# Nanobody variants against a glutaredoxin domain-containing protein

A phenylalanine on a helix, flanked by acidic residues and lying near a short strand, marks this site on the target, a glutaredoxin domain-containing protein. Across the site, another helix presents a lysine and a tyrosine.

Target sequence: MDDKKVLMITKIGCPYCERAKVVLNEALGGKYNDQIEFFVRENDMDRFGELKEKYQFLTVPTFIDKKTGAVLSDSKEETITDFMKEAVGY

Starting nanobody: EVQLVESGGGLVQPGRSLTLSCAASGFTFYWYVMGWYRQAPGKQRELVAAIRNVVTEYADSVKGRFTISRDNAKNSIYLQMNSLRPEDTALYYCARIVTVGDRKVNVWGQGTQVTVSS

Co-folded model of the target and the binder:
């Protein structure tokens, strides 16, 4: 049973991905980190392709609510916070 | 509450065109893939078209004839149906899609009937 509610998709050499991690770890204090499956494109190119087809995202960083199919492709504090609150419920 | 309300169905002659609309409410619209499914009598419900932002997907049977579009400001999607055929006759449903490839849908509309007949 997959207990992590959110998938975060990143790639190597991605400044916006690093900004999103700063939001999660510092602005949000790591509040949601135990609910996030961290996925790096370069670690599994086949799965990355499957995720792109399934969830129809174009850029990284991307957050996915696994239950509802909600997708956020953004690195800003306000949008990440809104997304995580809805996906996780706290 | 989450709602999807379809409109624009009707009776049309083969070769004519029709535009369906779906108005969404109660959720953050731009987060989701939206789409159209259809169900002909005695058949399974099937994907017609799906859209997120500018990325689109179509069933092979409608490619080149149907166009899905999306207006995030109006929380709406549309289906332009050109060169309609009798086999396009079906109840057409708006859907909030979880995953496109798995045909997993989280929210359905009530449907709007399209009938293509001489």
């Amino acid at each position: 049973m997959d207990d992590k509610k959110v998938l975060m998709i990143t790639k190597i050499g991605c400044p916006y991905c690093e900004r999103a991690k700063v939001v999660l770890n510092e602005a949000l204090g790591g509040k949601y980190n135990d609910q996030i499956e961290f996925f790096v494109r370069e670690n599994d190119m086949d799965r990355f392709g499957e995720l792109k087809e399934k969830y129809q995202f174009l850029t990284v960083p991307t957050f996915i609510d696994k239950k509802t199919g909600a997708v956020l492709s953004d690195s800003k504090e306000e949008t990440i916070t809104d997304f995580m609150k809805e996906a996780v419920g706290y | 509450e989450v709602q999807l309300v379809e409109s624009g169905g009707g009776l049309v002659q083969p070769g004519r065109s029709l535009t369906l609309s779906c108005a969404a409410s109660g959720f953050t619209f731009y987060w989701y893939v939206m789409g159209w499914y259809r169900q002909a009598p005695g058949k399974q419900r099937e994907l017609v078209a799906a859209i997120r932002n500018v990325v689109t997907e179509y069933a092979d049977s409608v490619k080149g004839r149907f166009t899905i579009s999306r207006d995030n400001a109006k929380n709406s999607i549309y289906l332009q149906m050109n060169s309609l055929r009798p086999e396009d006759t079906a109840l057409y449903y708006c859907a909030r899609i979880v995953t496109v490839g798995d045909r997993k849908v989280n929210v359905w509309g009530q449907g709007t009937q399209v009938t293509v007949s001489s």

The structures and outcomes here all come from modelling, and none has been checked by experiment. Numbering is sequential along each chain rather than by an antibody scheme. Every edit is to the nanobody, and each candidate is made from and compared with the best design so far, the parent.

1. Thr99 to Arg, in CDR3, reduces predicted binding. Both side chains lie against target Lys54 and Tyr55, so the contacts do not explain the loss, though a long, positive side chain may sit poorly beside the lysine. The start remains the parent.

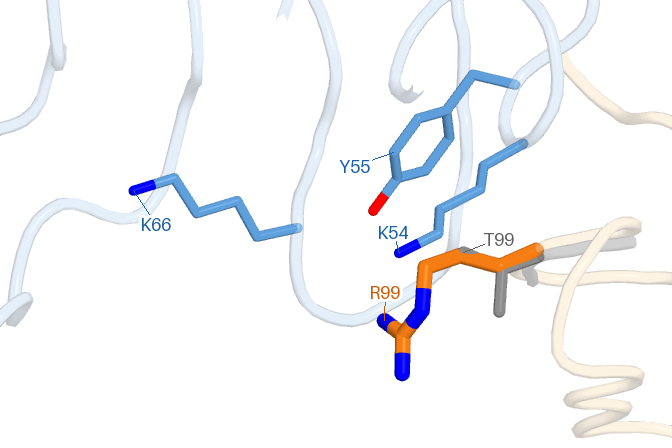
Thr99 (gray) to Arg (orange), with target Lys54, Tyr55 and Lys66 in blue. The close-ups each come from a single predicted structure, whose polar contacts are dashed; the text follows the consensus of the predictions, so the two can differ.

2. Trp31 to Ile, in CDR1, is predicted to be severely damaging. The tryptophan rests against target Ala70, Asp82, Phe83 and Glu86, while its backbone hydrogen-bonds to that of Val71. With isoleucine, the nanobody cannot be placed reliably. A small branched side chain probably cannot span strand and helix as the indole does.

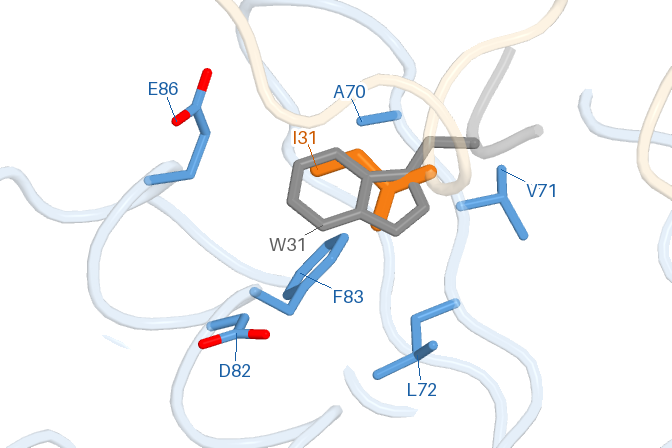
Trp31 to Ile, with target Ala70, Val71, Leu72, Asp82, Phe83 and Glu86.

3. With Thr99 to Glu, the modelled interaction gets weaker. Glutamate keeps the packing against target Lys54 and Tyr55 and even adds a hydrogen bond to the tyrosine. Since either charge loses here, size or the cost of shedding water may matter more than complementing the lysine.

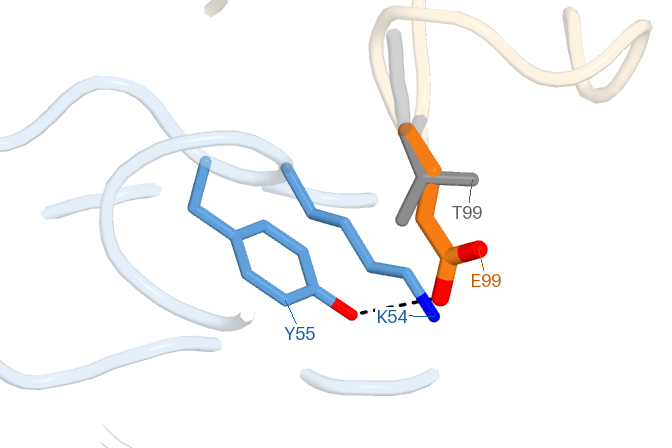
Thr99 to Glu, beside target Lys54 and Tyr55.

4. Tyr32 to Met, in CDR1, together with Thr99 to Glu, greatly reduces predicted binding. The parent's tyrosine covers target Thr68, Gly69 and Ala70, whereas the candidate has no dependable binding geometry. Glu99 alone costs less, which suggests that losing the ring adds to the harm.

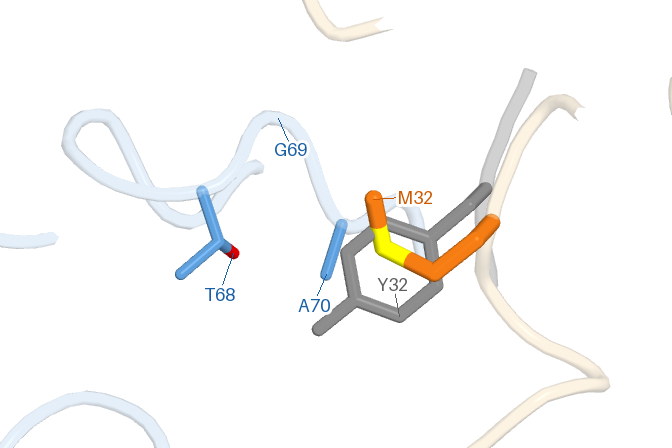
Tyr32 to Met, with target Thr68, Gly69 and Ala70.

5. Tyr30 to Gln, in CDR1, weakens the modelled interaction. The tyrosine only grazes target Val71, Leu72 and Thr79, and glutamine makes no lasting contact. Even a ring at the rim seems to contribute, perhaps by shielding nonpolar surface.

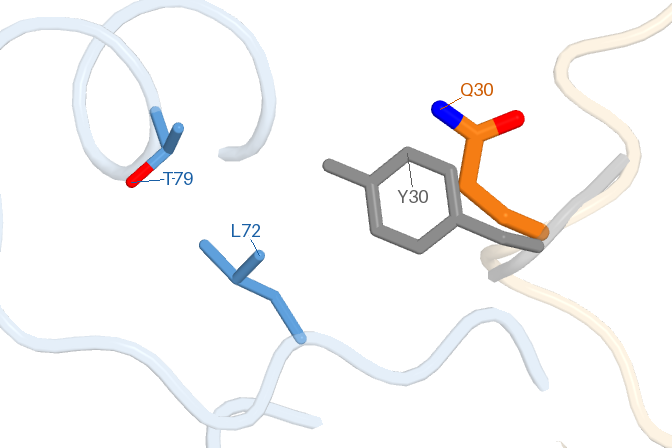
Tyr30 to Gln, near target Leu72 and Thr79.

6. For Trp31 to Leu, predicted binding is sharply reduced. The indole's packing around target Phe83 is gone, and no clear arrangement of the complex emerges. As with isoleucine, hydrophobicity alone appears to be a poor substitute for a broad, flat ring.

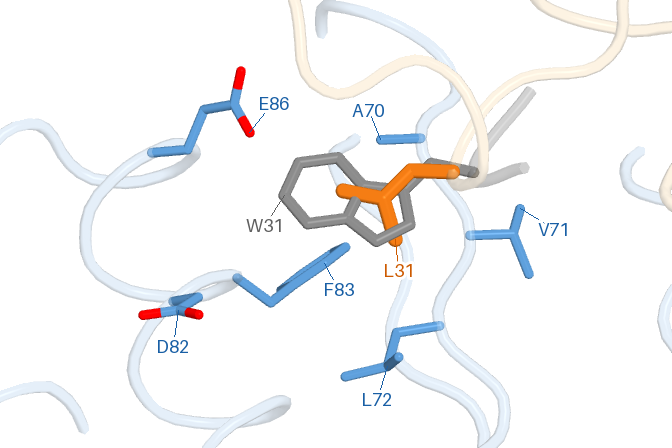
Trp31 to Leu, with target Ala70, Val71, Leu72, Asp82, Phe83 and Glu86.

7. Arg52 to Asn, in CDR2, is predicted to be highly damaging. Arginine hydrogen-bonds to the backbone of target Gln56 and leans on Gln56 and Val71. The candidate's placement is uncertain; in this parent, the shorter side chain may give up those contacts with nothing to compensate.

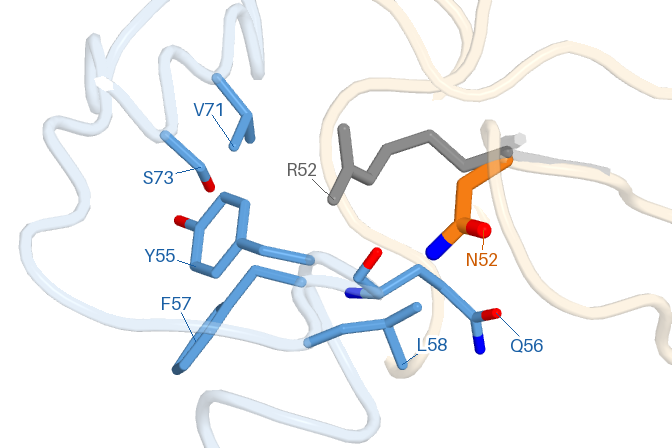
Arg52 to Asn, overlaid on the parent's pose, with target Tyr55, Gln56, Phe57, Leu58, Val71 and Ser73.

8. Gly101 to Ile, in CDR3, improves predicted binding. Glycine has no consistent partner, while isoleucine lies against target Glu53 and Lys54, probably along their hydrocarbon stems. That apparently outweighs some losses: nanobody Val100 gives up its backbone hydrogen bond to Lys54 and its packing on Gln56, and Tyr32 leaves target Gly69. This candidate becomes the parent.

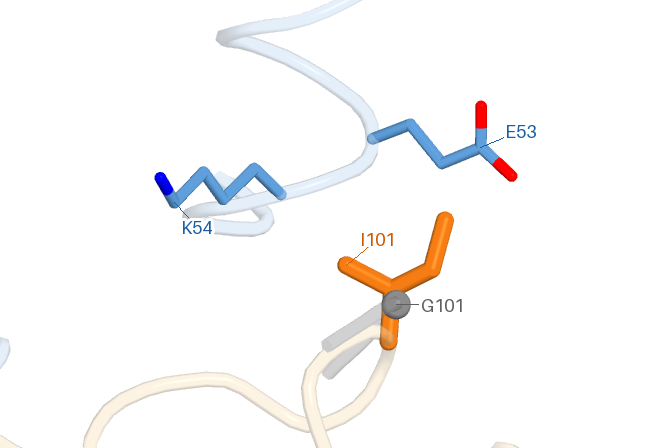
Gly101 to Ile, beside target Glu53 and Lys54.

9. With Trp31 to Met, the modelled interaction gets much weaker. Methionine keeps the backbone bond to target Val71 and reaches Phe83, but loses Ala70, Asp82 and Glu86. Nanobody Thr28 and Tyr32 now hydrogen-bond to Glu86, and Val98 meets target Lys67, without making up the difference.

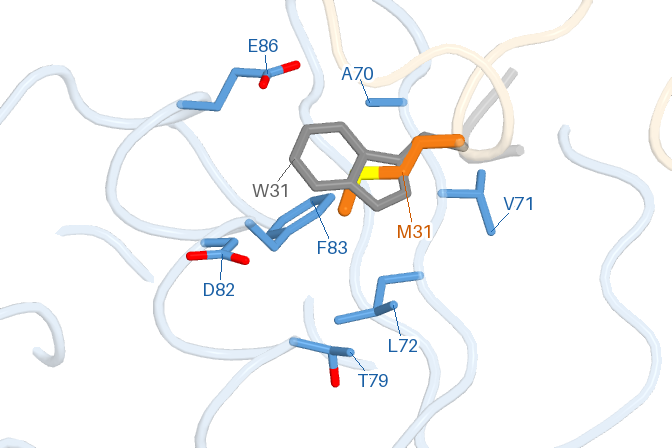
Trp31 to Met, among target residues including Ala70, Val71, Asp82, Phe83 and Glu86.

10. Thr99 to Gln is predicted to be very damaging. Threonine's fit against target Lys54 and Tyr55 gives way to a poorly defined complex. Glutamine is neutral, so charge cannot be the whole problem here; extra length or the loss of threonine's branching is a likelier common cause.

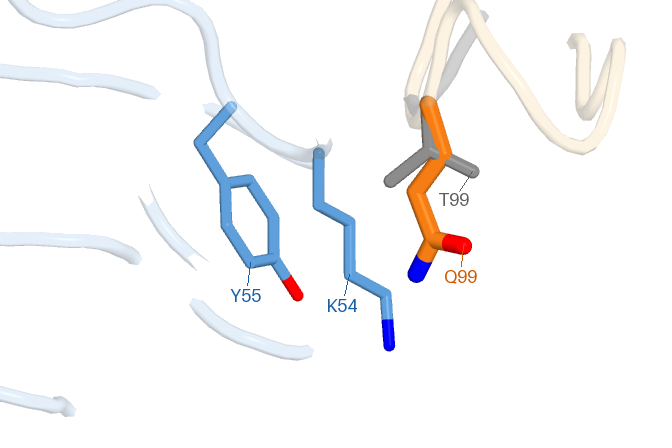
Thr99 to Gln, with target Lys54 and Tyr55.

11. With Val98 to Thr, in CDR3, the modelled interaction gets stronger. The similarly shaped side chains both touch target Thr68. Elsewhere, nanobody Asn106 gains a hydrogen bond to the Thr68 backbone, and Val55 takes over from Arg52 in packing against target Gln56. The new hydroxyl may suit this polar loop and shift how the nanobody sits. Thr98 joins Ile101 in the parent.

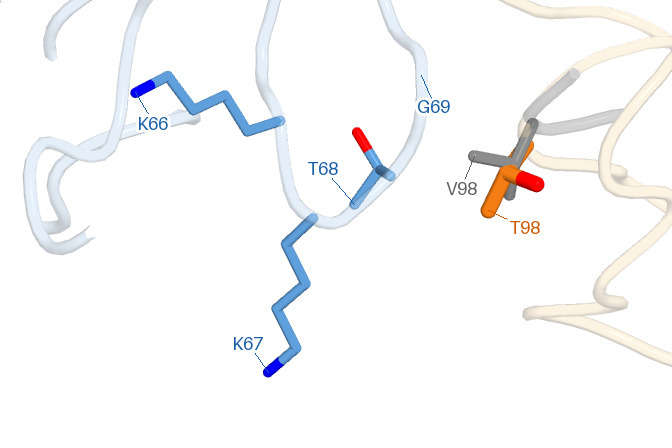
Val98 to Thr, with target Lys66, Lys67, Thr68 and Gly69.

12. Combining Tyr32 to Arg with Thr99 to Gln greatly reduces predicted binding. In the parent, Tyr32 touches target Ala70 and Thr99 meets Lys54 and Tyr55; the candidate settles into no trustworthy position. Gln99 is very costly alone in the previous parent, so the arginine's share is unknown.

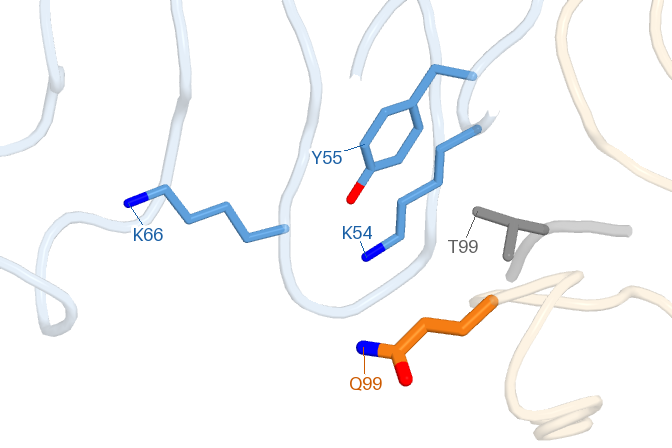
Thr99 to Gln, overlaid on the parent's pose, with target Lys54, Tyr55 and Lys66.

13. Thr99 to Trp makes the modelled interaction far weaker. No convincing complex forms to show the indole against target Lys54 and Tyr55. Positive, negative, neutral and aromatic replacements all lose, and all are larger than threonine, which points to limited room.

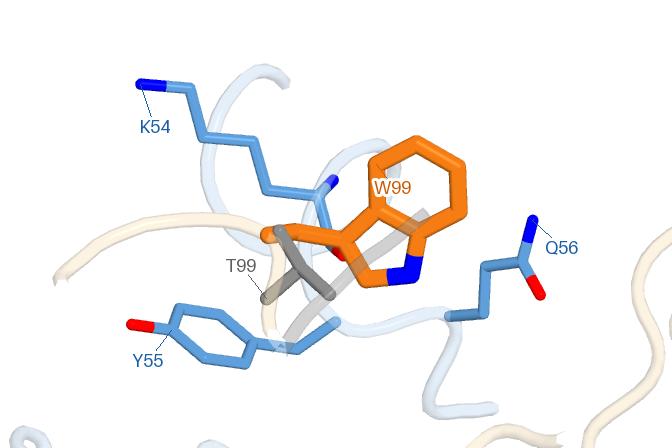
Thr99 to Trp, with target Lys54, Tyr55 and Gln56.

14. Trp31 to Tyr, paired with Asn106 to Leu in CDR3, is predicted to be damaging. Tyrosine keeps target Ala70, Phe83, Glu86 and the Val71 backbone bond, trading Asp82 for Leu72, while nanobody Thr28 and Tyr32 gain hydrogen bonds to Glu86. Leucine touches target Thr68 but loses asparagine's bond to its backbone. A ring may partly stand in for the indole, though the two edits cannot be separated.

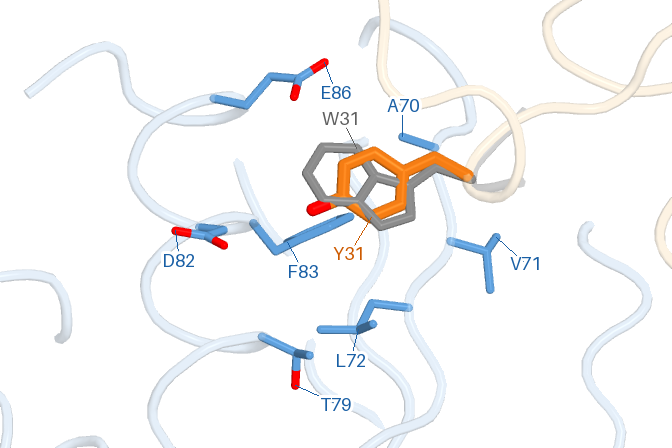
Trp31 to Tyr, among target residues including Ala70, Val71, Leu72, Asp82, Phe83 and Glu86.

15. For Trp31 to Arg, predicted binding is heavily reduced. Arginine keeps the backbone bond to target Val71, touches Val71 and Phe83, and forms a salt bridge with Glu86, which also accepts a hydrogen bond from nanobody Tyr32. Packing against Ala70 and Asp82 is lost. Despite its acidic border, this patch seems to favor aromatic coverage over charge pairing.

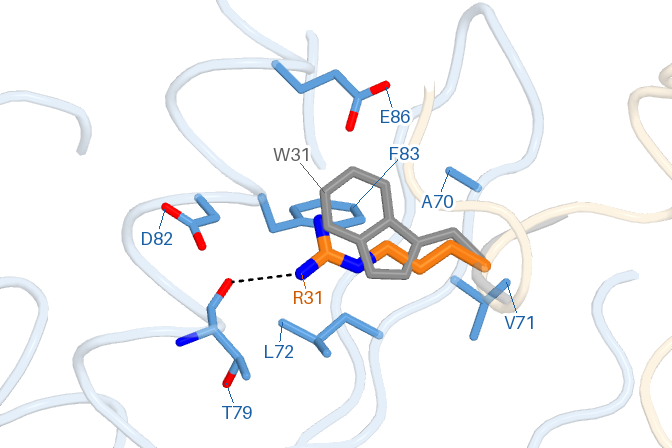
Trp31 to Arg, among target residues including Ala70, Val71, Asp82, Phe83 and Glu86.

16. Arg52 to Tyr leaves the modelled interaction much weaker. In this parent, arginine hydrogen-bonds to the backbones of target Tyr55 and Gly69 and rests on Val71. Tyrosine lies against Gln56 and Val71 without those bonds, and its rigid bulk may also hinder a close fit.

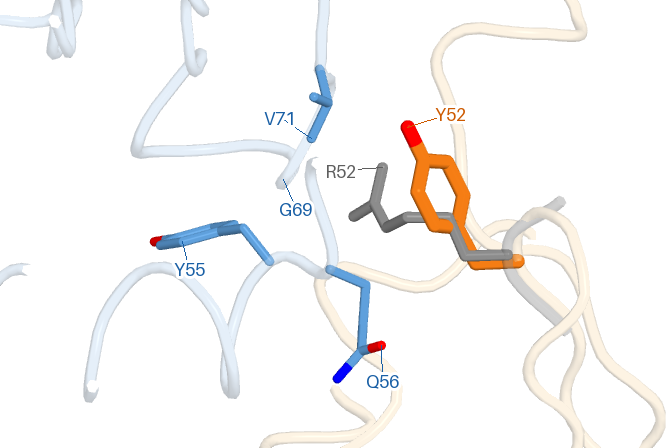
Arg52 to Tyr, with target Tyr55, Gln56, Gly69 and Val71.

17. Tyr32 to Ser is predicted to be severely damaging. The ring's only steady partner in this parent is target Ala70, yet without it the nanobody's position becomes uncertain. That contact hardly explains so large a loss, so the tyrosine may also brace CDR1 beside Trp31.

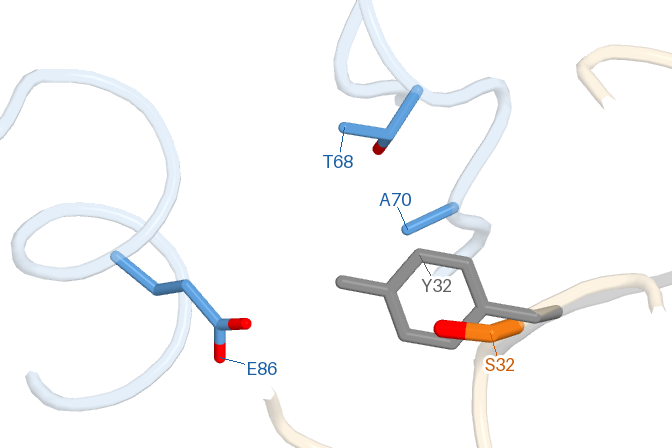
Tyr32 to Ser, with target Thr68, Ala70 and Glu86.

18. Val33 to Ala, in CDR1, together with Arg52 to Asn, improves predicted binding. Neither residue at 33 holds a contact with the target. Asparagine gives up arginine's backbone bonds and only brushes target Tyr55 and Gln56, while nanobody Val54 gains packing against target Leu58. The smaller pair may let CDR2 settle closer. Asn52 alone is very costly in the starting design, so context evidently matters, but whether Ala33 or the intervening CDR3 edits make the difference is unresolved. Both edits are kept.

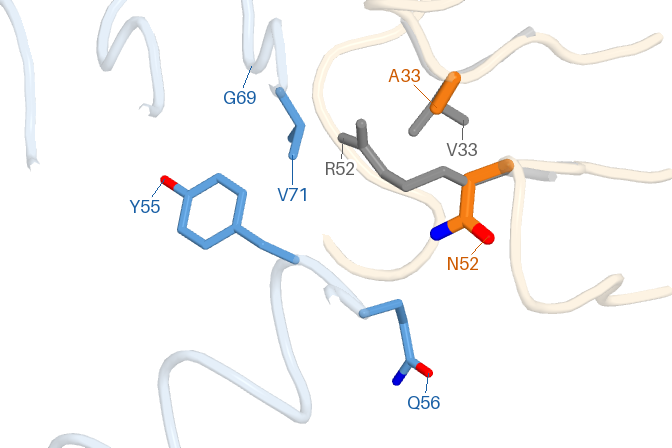
Arg52 to Asn and Val33 to Ala, with target Tyr55, Gln56, Gly69 and Val71.

Candidate 18 is the best overall, carrying Val33 to Ala, Arg52 to Asn, Val98 to Thr and Gly101 to Ile. Its predicted binding is greatly improved over the start, and its interface is modelled with confidence.

Final nanobody: EVQLVESGGGLVQPGRSLTLSCAASGFTFYWYAMGWYRQAPGKQRELVAAINNVVTEYADSVKGRFTISRDNAKNSIYLQMNSLRPEDTALYYCARITTVIDRKVNVWGQGTQVTVSS

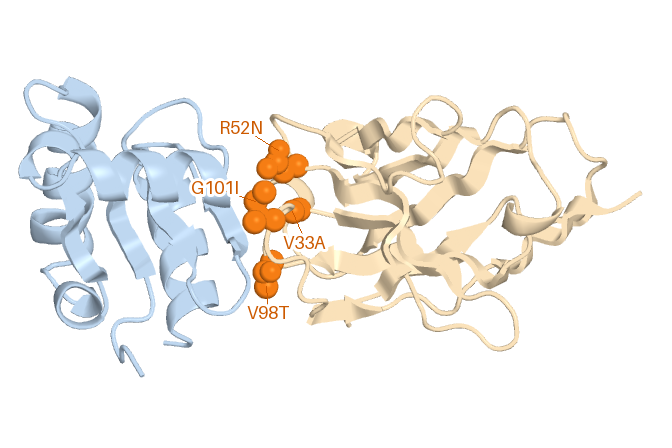
The whole final complex, with the target pale blue, the nanobody pale orange and side chains that differ from the start as orange spheres.

Against this target, the predictions favor an aromatic CDR1. Trp31 covers target Ala70, Asp82, Phe83 and Glu86 and pairs its backbone with Val71, flanked by Tyr30 on target Leu72 and Tyr32 on Ala70.

In CDR3, they favor compact threonines, with Thr98 against target Thr68 and Thr99 against Lys54 and Tyr55. Nanobody Asp102 supplies a salt bridge to Lys54, and Asn106 a hydrogen bond to the Thr68 backbone, though neither is edited in isolation. Isoleucine is preferred to glycine at 101, although its packing does not persist in the final model.

In CDR2, Val54 and Val55 provide nonpolar contact with the target's Gln56 and Leu58 loop. Position 52 depends on its surroundings: arginine reaching the target backbone is preferred in single edits, and asparagine comes out ahead only alongside Ala33, Thr98 and Ile101.

The predictions argue against aliphatic or positive side chains at 31, removing the rings at 30 or 32, tyrosine at 52, and larger side chains at 99, even where a new hydrogen bond or salt bridge is on offer.